Minibinder candidates against ribosomal protein L6

The target was ribosomal protein L6 from Ochrophyta, possibly a single domain of it: MSKIGKKPIKIVTNTKIEVDQNCNQIKIEGKHGSLSKTFLKIVSFKIESNELIVSLNESTKFGRSYYGLVRNLIQNMVTGVSTQFSKSLIAEGVGYKFQVDNGFLILNIGFTHPIKLEIPKELAVKLVSSTKILITGISKEYVGLYASKIRAFRPPEPYKGKGIMYENEIIRRKAGKTGR

The starting design was a 72-residue minibinder: DREAYEKAFEKARKAVAEEAEYLKSMSDEEIEELLEQAEEVVIANPDPDNLFILKAIAYLELLQEIKEERNQ

The two are predicted to dock like this:
């Protein structure tokens, strides 16, 4: 069985992509900065006319799954350096609020003391209101990780809707567990 | 629909389980890199009804089991 190439991944033309074949590393530079990532040699890369060509070196089920994962990660890198990603969090509950103070995010979410979190230098946090923040950065993954870390302190309750939630998160009110 | 979601996730688990011996043959470094990449995909895409994301979650589960077994 020969190696089967996939359709090229179209990349935003205002980005610069560098391939390091030795360590299978991709570096993507754009308007808002640069990102780099190393991938398993199950895939290989080359650049043609501002298109990144990703080739699958294995004809296995895992290889095909990994190709999809790589494609997703690279697409996020291209978009992130070009336009950035953002995610909004909303705090719902009596007395729940966000504060941003000199590189720190402060959560008042029902604990005895406020939670104080350092804001990574790769991210920006904007206080949209006392109950809403906007997290912005070039790495979708870093934005997502920080947002999920904040949400995890008080995930939304299914019955009262109290907690920290993503702006577009649907809080389903359950009928309860199976019962009579 | 919850039933459709559970069926999709079970399909993802079965597909990943078929690759268990392949994954167990990977080096510690390859396991760690794959874990990091799968976590990044899941965190970046919180929509659980996407089969690709469900497969990433299933890989996280199996890879974490393999890592724990190697540390014993």
């Amino acid at each position: 069985m020969s190696k089967i190439g996939k359709k090229p991944i179209k990349i935003v033309t205002n980005t610069k992509i560098e391939v390091d074949q030795n360590c299978n590393q991709i570096k993507i530079e754009g308007k808002h900065g640069s990102l780099s990532k190393t991938f398993l040699k199950i895939v290989s890369f080359k650049i043609e006319s501002n298109e990144l060509i990703v080739s699958l070196n294995e004809s296995t089920k895992f290889g095909r799954s990994y190709y999809g994962l790589v494609r997703n990660l690279i697409q996020n890198m291209v978009t992130g350096v070009s336009t950035q990603f953002s995610k909004s969090l909303i705090a719902e509950g009596v007395g729940y609020k966000f504060q941003v103070d000199n590189g720190f995010l402060i959560l008042n979410i029902g604990f005895t003391h406020p939670i104080k979190l350092e804001i990574p230098k790769e991210l920006a946090v904007k206080l949209v209101s006392s109950t809403k923040i906007l997290i912005t950065g070039i790495s979708k993954e870093y934005v997502g990780l920080y947002a999920s870390k904040i949400r995890a302190f008080r995930p939304p309750e299914p019955y009262k809707g109290k907690g920290i939630m993503y702006e577009n998160e649907i809080i389903r009110r359950k009928a309860g567990k199976t019962g009579r | 629909d919850r039933e459709a979601y559970e069926k999709a996730f079970e399909k993802a688990r079965k597909a990943v389980a078929e690759e268990a011996e392949y994954l167990k043959s990977m080096s510690d470094e390859e396991i760690e890199e794959l874990l990091e990449q799968a976590e990044e995909v899941v965190i970046a895409n919180p929509d659980p009804d996407n089969l690709f994301i469900l497969k990433a979650i299933a890989y996280l589960e199996l890879l974490q089991e393999i890592k724990e077994e190697r540390n014993q």

All structures and binding effects described here were computed, and none was measured.

Candidate 1 carried the replacement A15I in the binder's first helix and was expected to be a stronger binder than the starting design. Neither alanine nor isoleucine made steady contact with the target, and the binder's Met26 lost its packing against target Phe62, so the contacts did not explain the gain. This candidate became the running best.

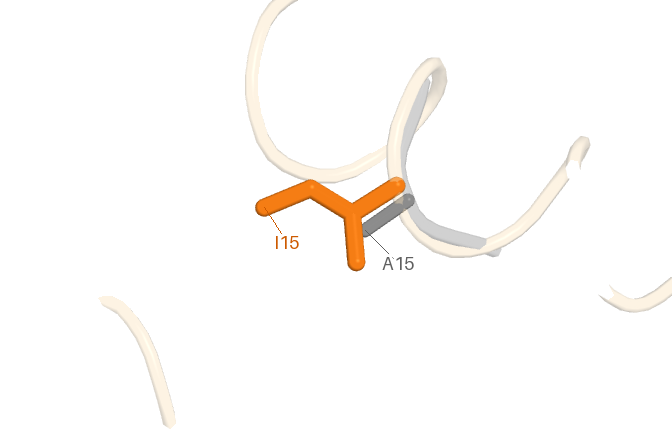
A15I is shown with no target residue near enough to draw, in the close-up colours of gray for the old side chain, orange for the new and blue for the target. Each close-up shows one of several predicted models, with close polar atoms joined by dashes; the text goes by what most predictions agree on, which may be fewer bonds.

Candidate 2 tried F52N in the third helix, which was predicted to be very harmful. The binder's Phe52 had rested against Gly68, Leu69 and Asn72 on a target helix, and with asparagine there was no reliable model of the complex. Glycine leaves room for a large neighbor, and a small polar amide probably could not cover that surface as the ring had.

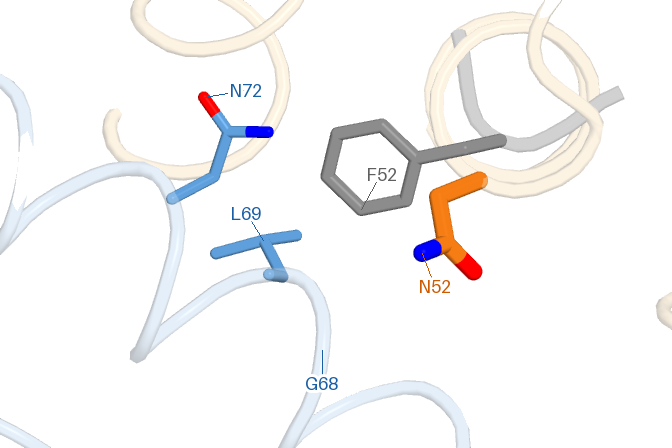
F52N is shown beside target Gly68, Leu69 and Asn72.

With I43K and A44E at the end of the second helix, candidate 3 was expected to be a much weaker binder. The binder's Ile43 had packed against target Glu141, Gly144 and Leu145, while its Ala44 had touched target Lys140 and hydrogen-bonded to it through the backbone. No clear binding mode remained. Long, charged side chains may have fitted poorly in this close approach, though neither replacement was isolated.

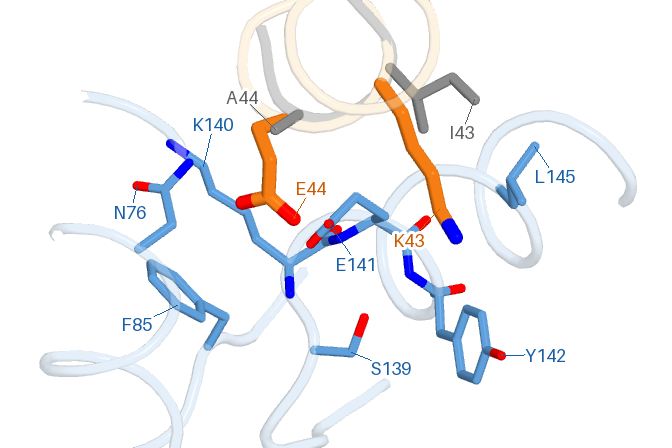
I43K and A44E are overlaid on the earlier pose, near target Lys140, Glu141 and Leu145.

Y22I, in candidate 4, was predicted to be strongly harmful. Tyr22 in the binder's first helix had hydrogen-bonded to target Glu58 and lain against both that residue and Phe62. Isoleucine has neither the hydroxyl nor the flat ring, which may be why the candidate could not be placed with confidence.

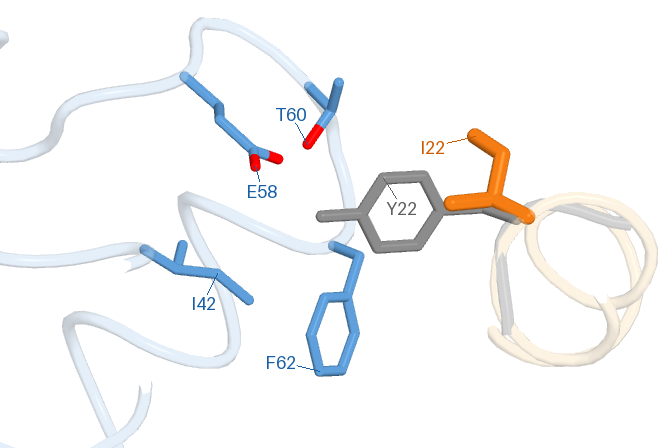
Y22I is laid onto the earlier pose, with target Ile42, Glu58, Thr60 and Phe62.

Candidate 5 combined E30A, Q37M and I43K along the second helix and was expected to be a far weaker binder. The binder's Glu30 had touched target Leu40, and its Gln37 had hydrogen-bonded to target Tyr66 and the Thr38 backbone while packing on Tyr66 and Leu73. The new arrangement was uncertain. Methionine cannot reproduce an amide's hydrogen bonds, but the shortened side chain at 30 or the lysine near target Leu145 could also have contributed.

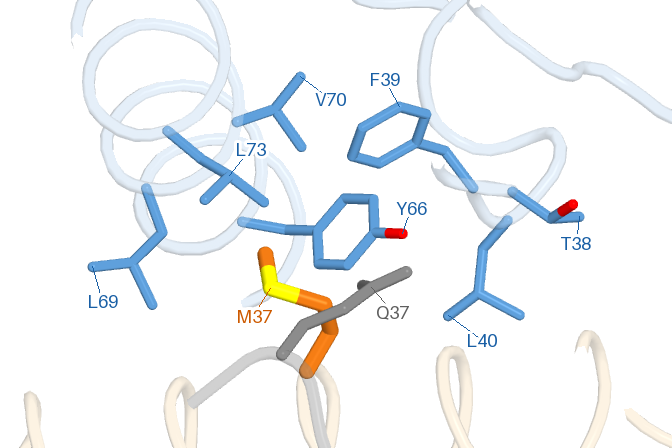
Q37M is shown among target Thr38, Phe39, Leu40, Tyr66 and Leu73.

The pair E18D and Q37N in candidate 6 was predicted to be very harmful. Each kept its functional group but shortened the side chain by one carbon. The binder's Glu18 had formed a salt bridge with target Lys61, and its Gln37 had reached target Thr38 and Tyr66. With no dependable pose, it was unclear which change mattered.

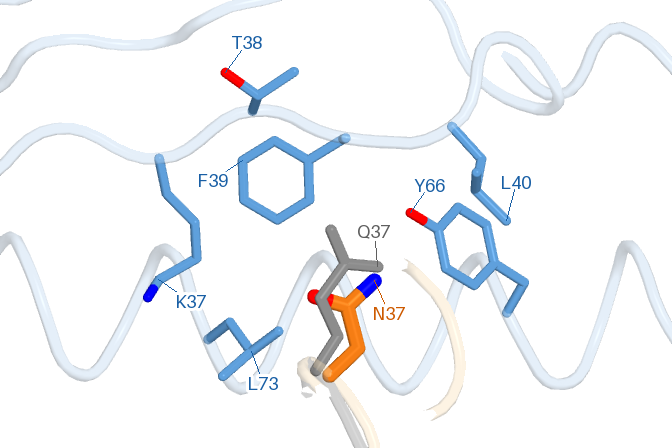
Q37N is overlaid on the earlier pose, near target Lys37, Thr38, Tyr66 and Leu73.

Candidate 7 placed K55G and A56V in the third helix, and a much weaker binder was expected. The binder's Lys55 had hydrogen-bonded to target Ser65, and its Ala56 had only grazed target Leu69. The complex was no longer well defined. Glycine removed the bonding side chain, and both glycine and valine favor helices less than the residues they replaced, so the helix itself may have suffered.

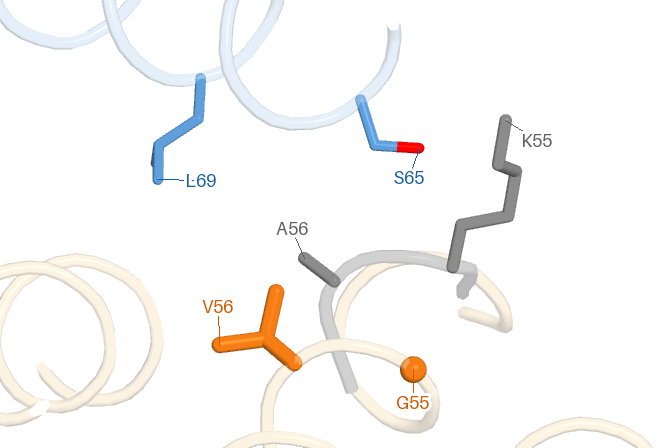
K55G and A56V are shown with target Ser65 and Leu69.

Candidate 8 carried Q37N alone, and the replacement was predicted to be strongly harmful. It gave no trustworthy pose, so this change was enough to account for candidate 6. With these neighbors on the second helix, the shorter amide perhaps could not meet target Tyr66 and the Thr38 backbone while the rest of the binder stayed seated.

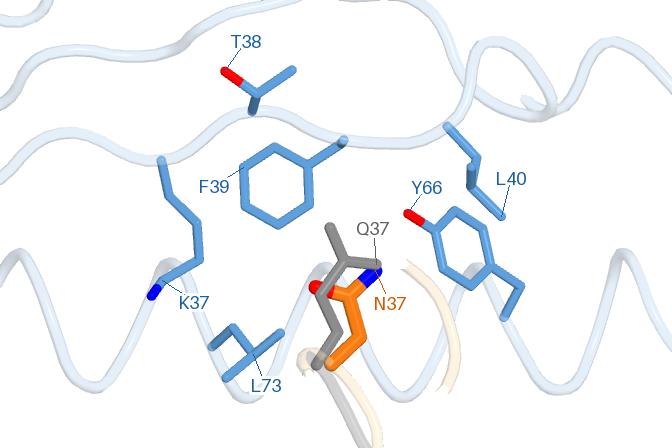
Q37N is laid onto the earlier pose, beside target Thr38, Phe39, Leu40 and Tyr66.

E19L, Y22L and K55E made up candidate 9, which was expected to be a far weaker binder. The binder's Glu19 had packed against target Lys61 and Phe62, while its Tyr22 and Lys55 had hydrogen-bonded to target Glu58 and Ser65, respectively. No convincing complex emerged. Losing the tyrosine was a plausible cause, given candidate 4, but the three effects could not be separated.

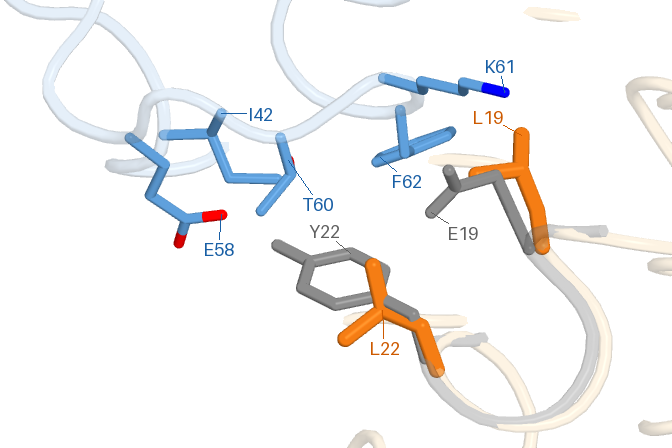
E19L and Y22L are overlaid on the earlier pose, with target Glu58, Lys61 and Phe62.

In candidate 10, E40A was predicted to be harmful. Glu40 on the binder's second helix had made a salt bridge with target Lys37 while pressing against the like-charged target Glu141. Alanine removed both the attraction and the repulsion, and left the pose uncertain. In this setting the salt bridge seemed to be worth more than the repulsion cost.

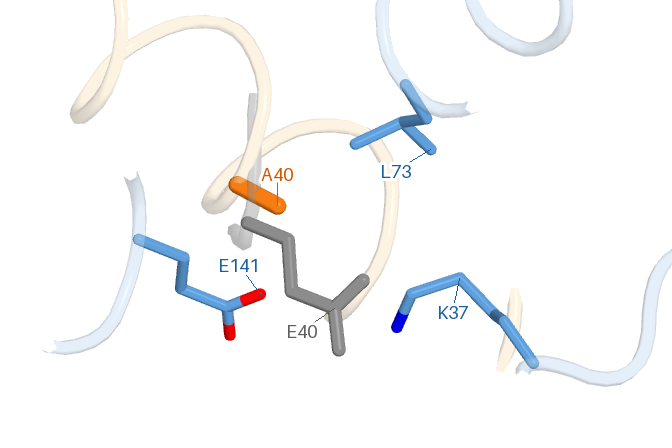
E40A is shown with target Lys37, Leu73 and Glu141.

Candidate 11 brought together L23P, E33D and F52L and was expected to be a weaker binder. The binder's Pro23 still met target Phe62, and its Leu52 kept the ring's contacts with target Gly68, Leu69 and Asn72. Asp33, however, only brushed target Leu40, where glutamate had packed. New contacts from binder Tyr22 to target Ile42 and from binder Glu40 to target Leu73 did not compensate. Proline may also have strained the first helix.

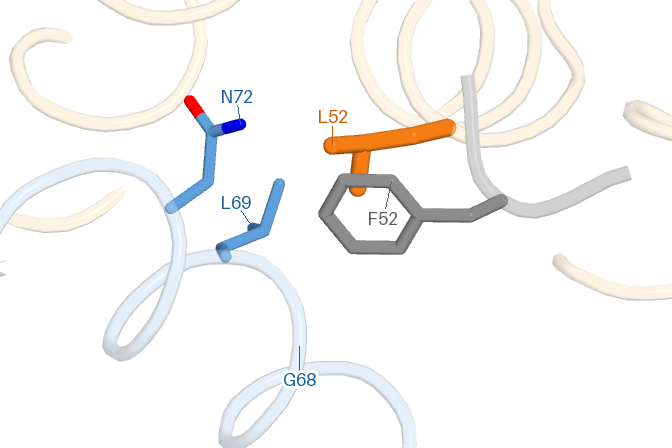
F52L is shown against target Gly68, Leu69 and Asn72.

For candidate 12, the combination of Y22F, A44E and A56L was predicted to be very harmful, and its placement was unreliable. Phenylalanine kept the ring at binder position 22 but lacked the hydroxyl that had bonded to target Glu58. The other replacements put larger side chains where binder alanines had approached target Lys140 and Leu69. Either the missing hydroxyl or crowding could have been responsible.

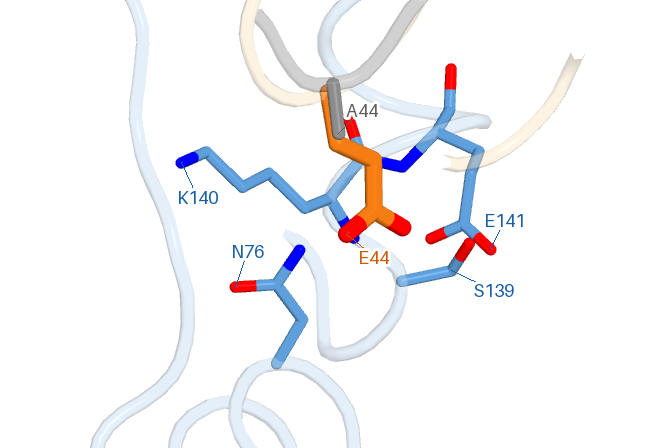
A44E is laid onto the earlier pose, near target Asn76, Ser139, Lys140 and Glu141.

Candidate 13, with E19Q and E33I, was expected to be a much stronger binder. The binder's Gln19 stayed against target Phe62 but no longer touched Lys61, and its Ile33 took over the packing on target Leu40. Binder Met26 returned to target Phe62 and binder Glu40 met target Leu73, while binder Gln37 stopped packing on target Tyr66. Uncharged side chains probably suited these hydrophobic partners better than carboxylates, although the credit belonged to the pair. Both replacements joined A15I in the running best.

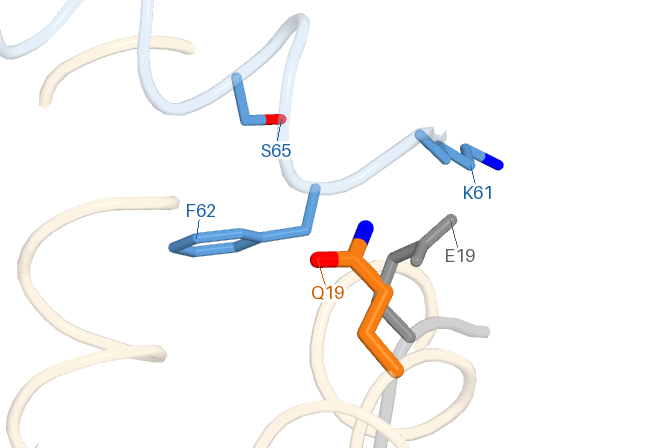
E19Q is shown with target Lys61, Phe62 and Ser65.

Y22M, M26R and I43K, together in candidate 14, were predicted to be strongly harmful. The binder's Tyr22 and Met26 had both packed on target Phe62, and its Ile43 had lain against target Glu141 and Leu145. No clear pose survived. The candidate gave up the tyrosine's hydrogen bond to target Glu58 and put positive charges beside hydrophobic residues, any of which might have hurt.

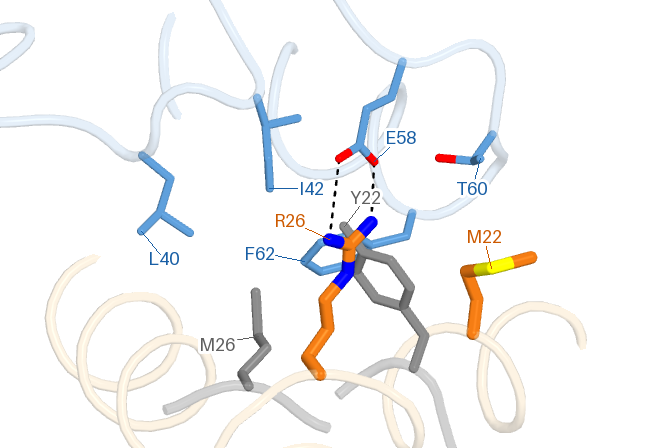
Y22M and M26R are shown near target Leu40, Ile42, Glu58 and Phe62.

Candidate 15 carried Q37N, E40A and I43N and was expected to be a stronger binder. The binder's Asn37 kept the hydrogen bonds to target Tyr66 and the Thr38 backbone, and packed on Tyr66 as well as Leu73. Its Ala40 touched target Leu73 and Glu141, with neither the salt bridge nor the repulsion. Its Asn43 retained isoleucine's packing and added a backbone-to-backbone hydrogen bond with target Leu145. Binder Ile33 now also reached target Thr38 and Phe39, and binder Met26 moved from target Phe62 to Leu40.

Q37N and E40A had each been predicted to be harmful alone, on an earlier running best. Shortening neighboring side chains together may have let the second helix settle closer, or the presence of Gln19 and Ile33 may have changed what it tolerated. All three replacements were carried into the running best.

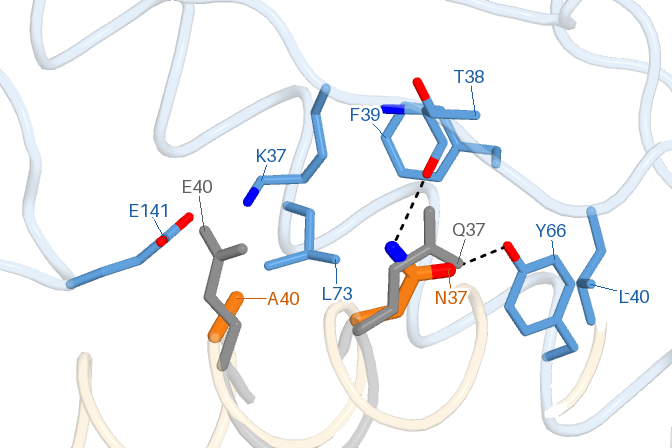
Q37N and E40A are shown with target Lys37, Thr38, Tyr66, Leu73 and Glu141.

The replacements A20V, V41A and F52N in candidate 16 were predicted to be harmful. Binder position 20 stayed clear of the target. Ala41 only skimmed target Leu69 and Leu73, where valine had packed, and Asn52 held none of phenylalanine's contacts. Binder Asn43 also lost its backbone bond to target Leu145 and binder Pro46 left target Lys87, though binder Ala44 gained contact with target Glu141. Thinner hydrophobic cover around target Leu69 was the likely cause, in line with candidate 2.

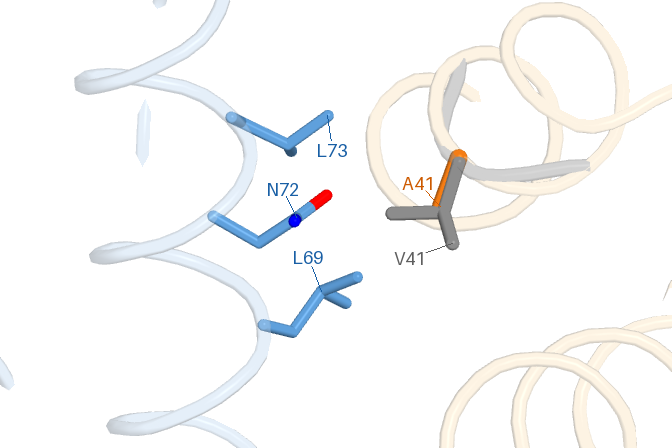
V41A is shown beside target Leu69, Asn72 and Leu73.

With I33E, N37Q and P46A, candidate 17 was expected to be a much weaker binder, and it had no well-defined pose. It returned a charge to where the binder's Ile33 had covered target Thr38, Phe39 and Leu40, and lengthened the amide bonded to target Thr38 and Tyr66. It also removed the loop proline that had packed on target Lys87, Gly144 and Tyr166. Glu33 and Gln37 had been workable in earlier designs, so the reshaped second helix or the lost proline may have made the difference.

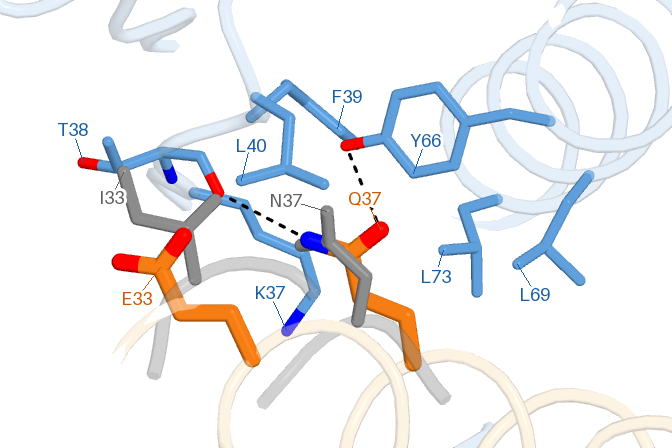
I33E and N37Q are shown near target Thr38, Phe39, Leu40, Tyr66 and Leu73.

The best design overall was candidate 15, carrying A15I, E19Q, E33I, Q37N, E40A and I43N. Its interface was modelled with confidence, and it was expected to be a much stronger binder than the starting design.

Its sequence was: DREAYEKAFEKARKIVAEQAEYLKSMSDEEIEILLENAEAVVNANPDPDNLFILKAIAYLELLQEIKEERNQ

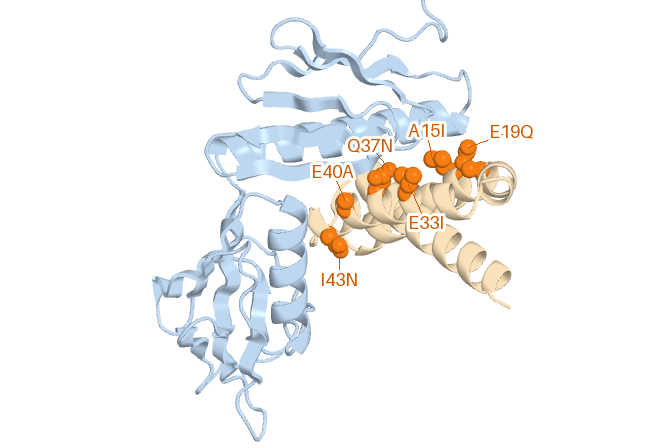
The whole final complex is shown with the target in pale blue, the binder in pale orange and the side chains that differ from the start as orange spheres.

Against this target, the predictions favored hydrophobic cover over a nonpolar surface, with a few polar anchors. On the binder's first helix, that meant Tyr22 bonded to target Glu58 and packed on Phe62, supported by Gln19 and Leu23, with Glu18 paired to target Lys61. On the second helix, it meant Ile33 and Leu34 against target Leu40, Val41 against target Leu69 and Leu73, and an amide at 37 bonded to target Tyr66 and the Thr38 backbone. Asn37, Ala40 and Asn43 were favored as a set, alongside a small Ala44 and the loop's Pro46. On the third helix, a large hydrophobic residue at 52, best supported as phenylalanine, covered target Gly68, Leu69 and Asn72. Ile15 was favored without any steady target contact.

The predictions disfavored replacing the binder's Tyr22, putting asparagine at 52, and shortening 37 or 40 in isolation. Lysine at 43 and glutamate at 44 appeared only in candidates predicted to be much weaker binders, although always with other replacements.